The target is an HTH gntR-type domain-containing protein from bacteria.

Target sequence: MKLSKSLKDDSASVTHRIYEKIRMAILTGEIPAGERLVELDLAAKMKSSRTPVREALQKIASEGLIYSIPRAGYIVGEMSESEIQDIFEARLAVEQAAARLALERITQEELGELEISLKNSEESVKRGVKDQMIGFDTEFHEILCGASRNQRLIQFGQMLRDHLLKYRIFGLRVSKMARDAVSEHRQIFKALQLKDPEELEHSISKHLENSKQNILILLRNKSMIH

Starting nanobody, numbered sequentially along the chain: EVQLQASGGGLVQAGGSLRLSCAASGSGWVIDAMAWYRQSPGKERELVAKSTPEVILYADSVKGRFTISNDAAKNTVDLQMNSLKPEDTAVYYCNARVTSANIWVYRRRHVWGQGTQVTVSS

Folding the sequences together gives this model.
Amino acid sequence: MKLSKSLKDDSASVTHRIYEKIRMAILTGEIPAGERLVELDLAAKMKSSRTPVREALQKIASEGLIYSIPRAGYIVGEMSESEIQDIFEARLAVEQAAARLALERITQEELGELEISLKNSEESVKRGVKDQMIGFDTEFHEILCGASRNQRLIQFGQMLRDHLLKYRIFGLRVSKMARDAVSEHRQIFKALQLKDPEELEHSISKHLENSKQNILILLRNKSMIH
Amino acid sequence: EVQLQASGGGLVQAGGSLRLSCAASGSGWVIDAMAWYRQSPGKERELVAKSTPEVILYADSVKGRFTISNDAAKNTVDLQMNSLKPEDTAVYYCNARVTSANIWVYRRRHVWGQGTQVTVSS
Repeated sequence: MKLSKSLKDDSASVTHRIYEKIRMAILTGEIPAGERLVELDLAAKMKSSRTPVREALQKIASEGLIYSIPRAGYIVGEMSESEIQDIFEARLAVEQAAARLALERITQEELGELEISLKNSEESVKRGVKDQMIGFDTEFHEILCGASRNQRLIQFGQMLRDHLLKYRIFGLRVSKMARDAVSEHRQIFKALQLKDPEELEHSISKHLENSKQNILILLRNKSMIH
Repeated sequence: EVQLQASGGGLVQAGGSLRLSCAASGSGWVIDAMAWYRQSPGKERELVAKSTPEVILYADSVKGRFTISNDAAKNTVDLQMNSLKPEDTAVYYCNARVTSANIWVYRRRHVWGQGTQVTVSS
């Protein structure tokens, strides 16, 4: 996590920060697939006791990012084409449900925030400056799904997008993929603005299908991902 | 019950600098994202800078001039604003995304601080 929390709760806050740090390192590929994670080594690296590290690893494992090997610790999971297919099928179900609720519940303030985020990403693409694109992409999805006011859909949507984080980052550095993603977000925004449920469903489905194909291209061309 | 207090605003000449601070208080929550927004008279509130687990974001109009950072000594999240322009004149608000300190419980909400006025004279 790039932001350090300025407030401290005792052990719960320590555990939460360790969880987020390890989890983000896995999601970005800093800790690569197949890597072995050992409690004692991580505790030493993070200058922490073993208990919060153990709790963090247990939570990360429950999210499907790592798996336990008896007496050997944990292994970072691999991403396969079939897992990408499964993730996008789930994303479609969750994000369509969230969007239907958002269509009814989104406020004018939230629409304004969404458009500002979109304008920033459009300007970044226009200037060829892509280092912040993942942030604007995440913000767009966060605002949209957040407008559903359904904590479970928000949680599930975020988890599913997080599993693809490394590929989302690399995809948004490819000029055509970034231009297309921003254009697709504009279409989704217009459907929200016009309160058009059929166009909203269509634009989300198109965006997710294109995103899936882009990530499959990146997976099949591993030299593009480091 | 997280509460945010923004401070550090004031009057400054164009080209000058200011440092805004956002102090958070409350227990049982973890701040996992912090943002600065601003609102000029007659305009909609806009994002200035945001720090998230994935990335630090800046609006194009402030990128390279503003820096979001943590001040551990003061327990604040700060916005360093350099090379200020008259168009940076606005009320600045901090916003935190907070989640339960218990990692097994998913609760997420946004909390807003009170605004602090920044005025940049030409």

All structures and binding outcomes here are predictions, with no experimental affinity measurements behind them.

Problem: The starting nanobody is the first template. What does L57I do in CDR2?

Solution: The mutation is predicted to be neutral, so the template stays. Like leucine, Ile57 rests against the target's Gln132, Gly135 and Phe136, suggesting that either hydrophobic shape fits. A salt bridge from binder Lys63 to target Asp131 disappears at no apparent cost.

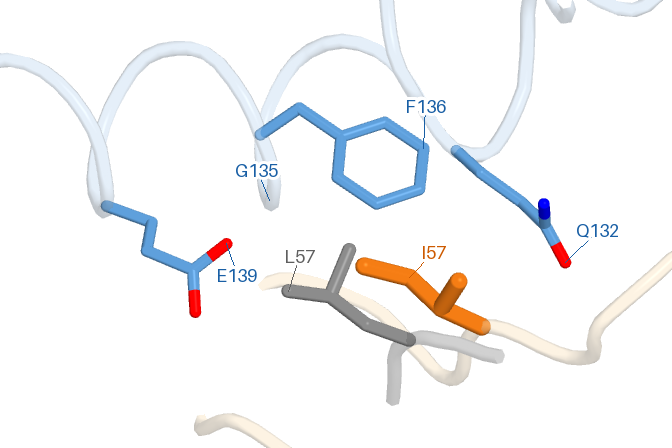
L57I near target Gln132, Gly135, Phe136 and Glu139, with the old side chain gray, the new one orange and target residues blue. Only one of the repeated predictions is pictured each time, with dashes for its possible hydrogen bonds; the text counts only contacts that most of the models share.

Problem: How does A101S, in CDR3, affect binding?

Solution: It is predicted to be tolerated, without displacing the template. Both alanine and serine lie against target Ala12, and the added hydroxyl finds no hydrogen-bonding partner on the target.

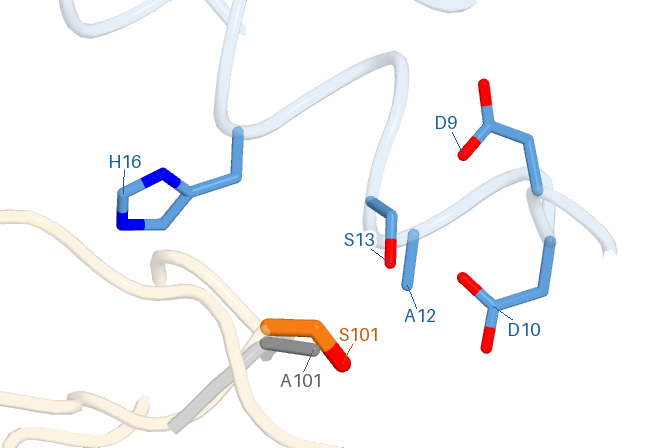
A101S beside target Ala12, Ser13 and His16.

Problem: What happens when R107G removes a CDR3 side chain?

Solution: This mutant is expected to be a much stronger binder and becomes the template. Arg107 has no stable contact with the target, and Gly107 only grazes target Gln151, but the whole nanobody shifts. Binder Val2 now meets target Leu7, and binder Val30 reaches target Ser4 and Ser6.

In CDR2, Leu57 leaves target Gln132, while Glu54 leaves target Leu165 and escapes the nearby negative charge of target Asp162. Glycine's small size or flexibility may allow the loop to settle into this new arrangement.

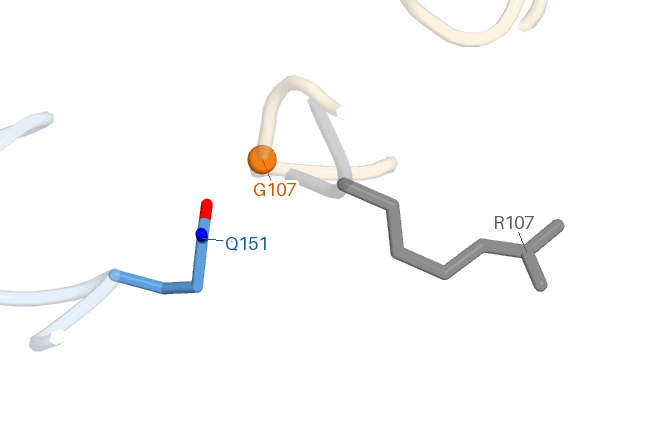
R107G near target Gln151.

Problem: How does the new template respond to R97Y+S100R, both in CDR3?

Solution: The pair is predicted to be severely damaging and is dropped. In the template, binder Arg97 forms a salt bridge with target Glu139, and binder Ser100 brushes target His16. Tyrosine cannot supply that positive charge, and arginine may crowd position 100. The mutant has no reliably modelled placement, however, so neither explanation can be checked.

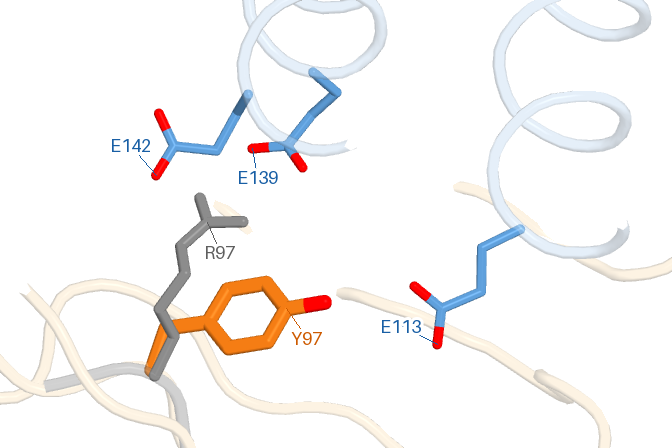
R97Y near target Glu113, Glu139 and Glu142, with the mutant laid onto the template's pose.

Problem: What is the effect of I103P in CDR3?

Solution: A far weaker binder is expected, and the template is kept. Binder Ile103 nestles among target Thr15, His16, Tyr19, Glu55 and Lys59, whereas proline reaches only His16 and Tyr19. Its compact ring probably underfills the site and may constrain the loop. Farther away, binder Val2, Ser27 and Val30 lose contact with target Leu7, Lys8 and Ser6, respectively.

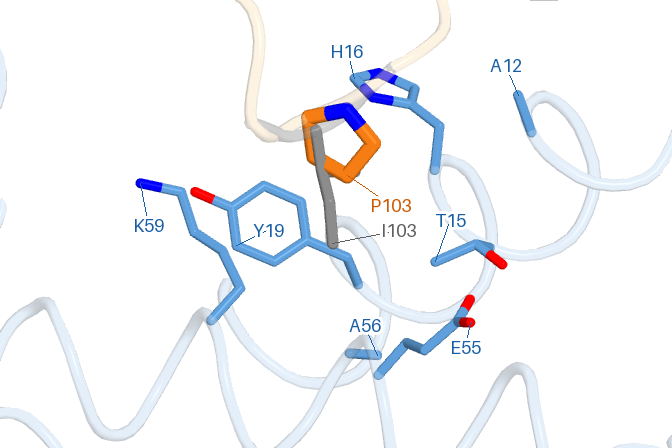
I103P among target Thr15, His16, Tyr19, Glu55 and Lys59.

Problem: What comes of D32H+T52S, spanning CDR1 and CDR2?

Solution: The combination is predicted to be strongly deleterious and is set aside. Binder Asp32 sits near the like-charged target Glu142, so replacing it might seem helpful, while binder Thr52 leans against target Glu139. No dependable pose emerges for the mutant, leaving both the cause and the responsible mutation unclear.

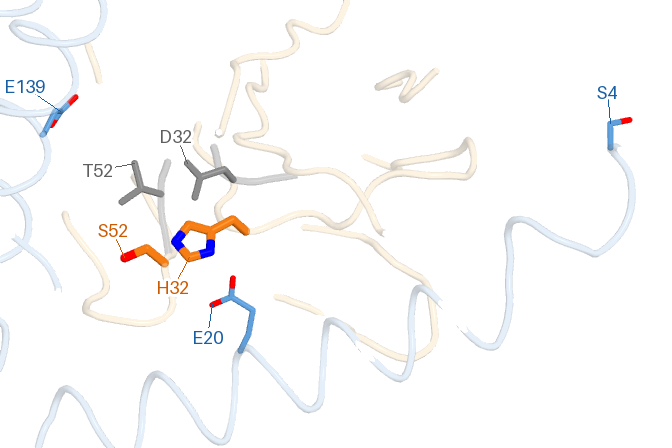
D32H+T52S near target Ser4, Glu20 and Glu139.

Problem: How does a branched side chain fare at CDR3 position 101, with A101V?

Solution: The predicted effect is neutral, and the template stands. Valine keeps alanine's contact with target Ala12 and extends to Ser13 and His16. Meanwhile, binder Val30 loses target Ser6, and binder Asn75 loses target Leu7. Position 101 seems to accept various small residues without much preference.

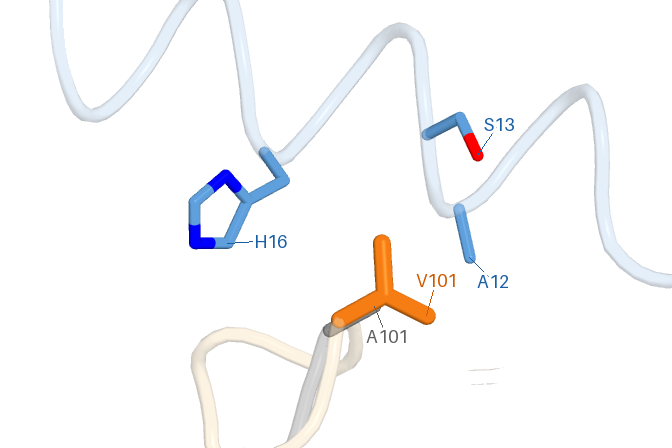
A101V beside target Ala12, Ser13 and His16.

Problem: What does I31V+I103L do in CDR1 and CDR3?

Solution: These mutations are predicted to be tolerated, though they are not carried forward. Binder Val31 retains isoleucine's contact with target Leu7 and its backbone hydrogen bond to target Lys5, a bond that needs no particular side chain. Binder Leu103 touches the same residues as Ile103, and neighboring Trp104 picks up target Ser62. Unlike proline, leucine appears to have enough reach for this site.

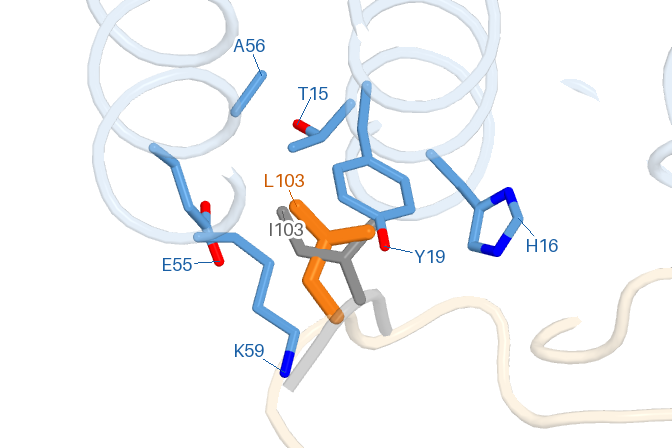
I103L among target Thr15, His16, Tyr19, Glu55 and Lys59.

Problem: How does G28Y, in CDR1, change the picture?

Solution: The mutant is expected to be a weaker binder, so the template remains. Binder Gly28 only skims target Asp10. Tyrosine lies along target Lys5 and hydrogen-bonds to its backbone, but binder Val30 loses target Ser6. These contacts do not explain the decline well; the loop may depend on glycine's flexibility.

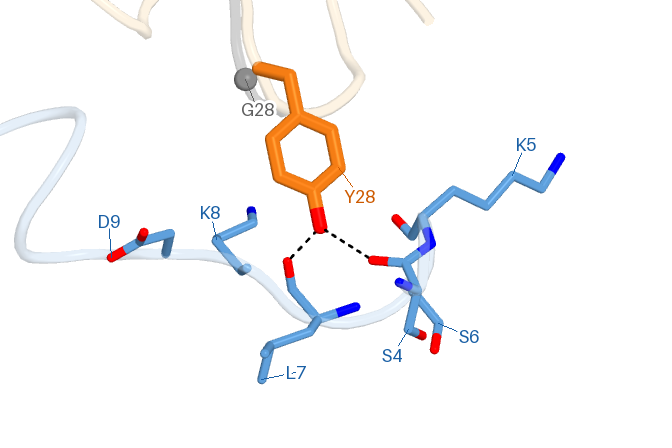
G28Y beside the target segment from Ser4 to Asp9.

Problem: What happens when A101S+I103P are combined in CDR3?

Solution: Together they are predicted to be deleterious and are not kept. Binder Pro103 again holds only target His16 and Tyr19, and binder Ser101 makes just glancing contact with target Ala12, Ser13 and His16. Binder Trp104 loses its packing and hydrogen bond with target Glu55, and binder Val30 slips off target Ser6. The separate mutants point to proline as the likely cause, although the decline is milder than with I103P alone.

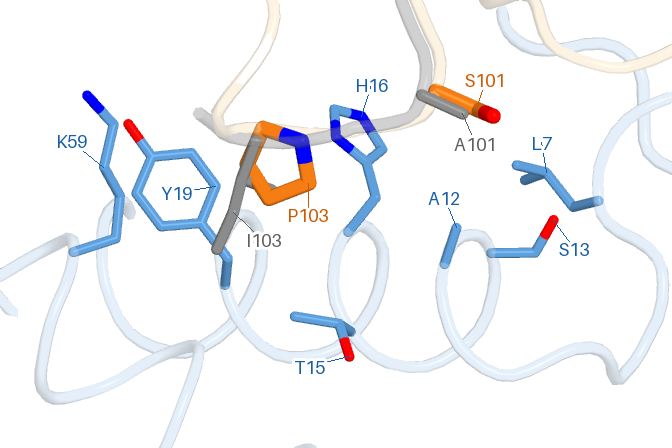
A101S+I103P near target Ala12, His16, Tyr19 and Lys59.

Problem: How does P53F+R108Q, in CDR2 and CDR3, compare with the template?

Solution: It is predicted to be neutral, leaving the template in place. Binder Pro53 only brushes the target's N-terminus, while phenylalanine settles against Met1 and Lys2. Binder Gln108 trades arginine's salt bridge with target Glu142 for a hydrogen bond and preserves the backbone hydrogen bond to target Gln151. Binder Val30, Leu57 and Ala101 lose contacts with target Ser4, Glu139 and Ala12, respectively, so gains and losses may cancel.

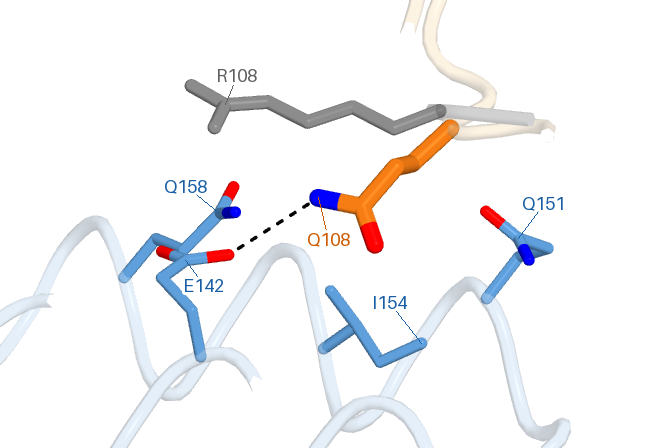
R108Q near target Glu142, Gln151, Ile154 and Gln158.

Problem: What follows from Y58I+R109E, in CDR2 and CDR3?

Solution: The pair is predicted to be beneficial, and this mutant becomes the template. The contacts offer little explanation. Binder residue 58 keeps its backbone hydrogen bond to target Asn120, and residue 109 has no lasting target contact as either arginine or glutamate. Binder Leu57 even loses its contact with Asn120. An indirect effect of loop shape or charge is possible, but neither mutation can be credited alone.

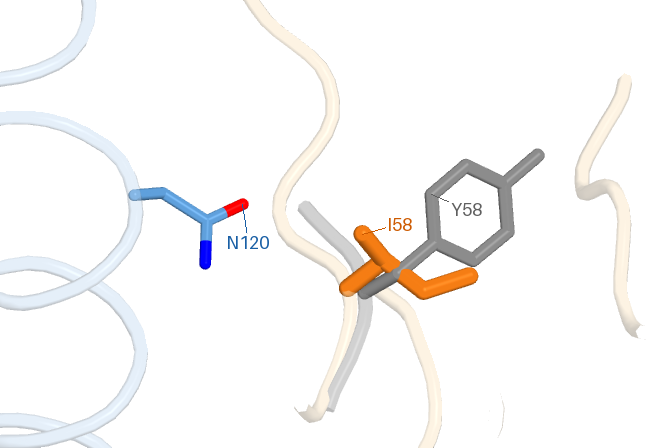
Y58I beside target Asn120.

Problem: How does this template take E54L+R97S, in CDR2 and CDR3?

Solution: The mutant is expected to be a much weaker binder and is discarded. Binder Glu54 touches target Met1 and Gly135, while leucine keeps only Gly135. Binder Ser97, short and uncharged, gives up the salt bridge to target Glu139, and framework Arg45 loses its packing against target Glu109. The missing bridge is a plausible cause, though E54L may contribute.

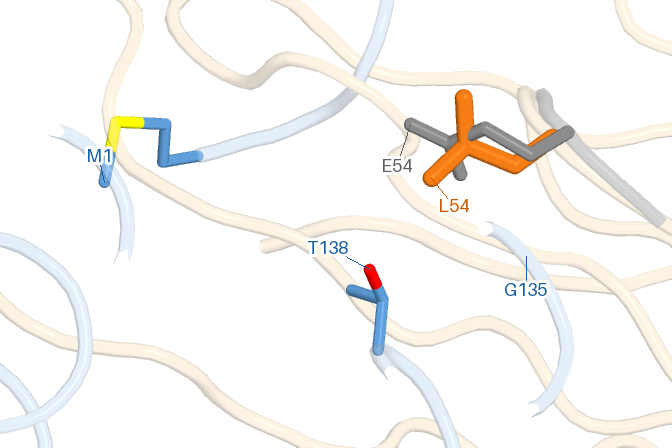
E54L near target Met1, Gly135 and Thr138.

Problem: What does P53T+R97M do in the same loops?

Solution: It is predicted to be damaging, and the template is unchanged. Binder Pro53 rests against target Lys2, but threonine only grazes Lys2 and Leu3. Methionine approaches arginine's length but lacks its charge, and binder Met97 makes no consistent target contact. A new contact between binder Met34 and target Leu3 does not compensate. Every mutant lacking Arg97 fares worse, suggesting that its salt bridge matters, although each also carries another mutation.

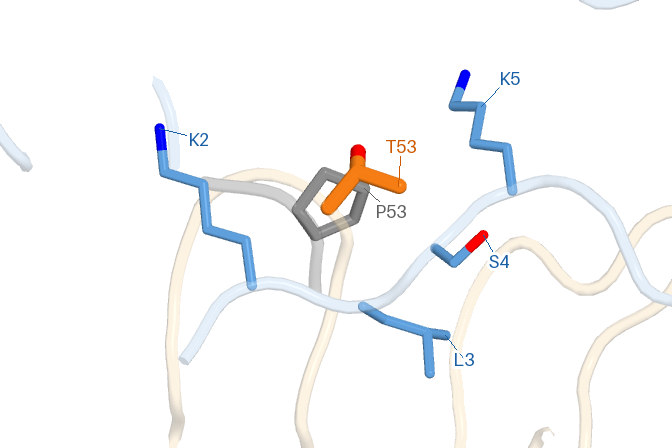
P53T beside target Lys2, Leu3, Ser4 and Lys5.

The best design carries Y58I+R107G+R109E. It has a confidently modelled interface and is expected to be a much stronger binder than the starting nanobody.

Final sequence: EVQLQASGGGLVQAGGSLRLSCAASGSGWVIDAMAWYRQSPGKERELVAKSTPEVILIADSVKGRFTISNDAAKNTVDLQMNSLKPEDTAVYYCNARVTSANIWVYGREHVWGQGTQVTVSS

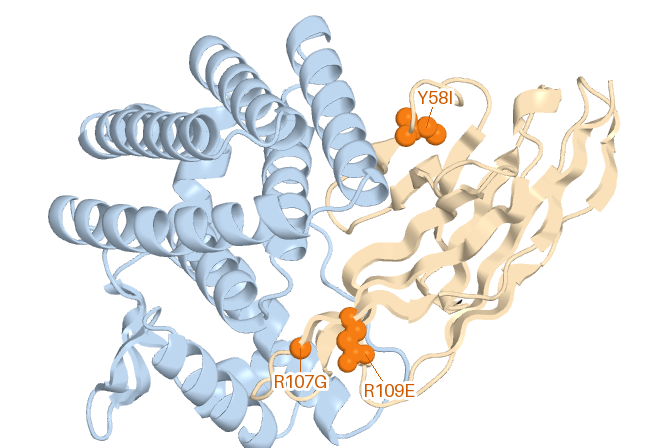
The final complex, with the target pale blue, the nanobody pale orange and side chains that differ from the start shown as orange spheres.

For this target, the predictions favor isoleucine or leucine at binder position 103, filling the site around target His16 and Tyr19, with binder Trp104 alongside target Glu55, Gln58 and Lys59. The target's acidic surface appears to want positive partners: binder Arg97 for Glu139, Lys50 for Glu113 and Glu139, and Arg45 for Glu109. Binder Arg108 pairs with target Glu142, though glutamine is tolerated there alongside P53F.

In CDR1, Trp29 and Ile31 hold the target's N-terminal segment through backbone hydrogen bonds. In CDR2, hydrophobic Val55 and Leu57 cover target Phe136. Away from close contact, the predictions favor glycine at binder position 107 and the Ile58 and Glu109 pair, while position 101 accepts alanine, serine or valine. They argue against proline at 103, tyrosine at 28, D32H+T52S and, more tentatively, removing the positive charge at 97.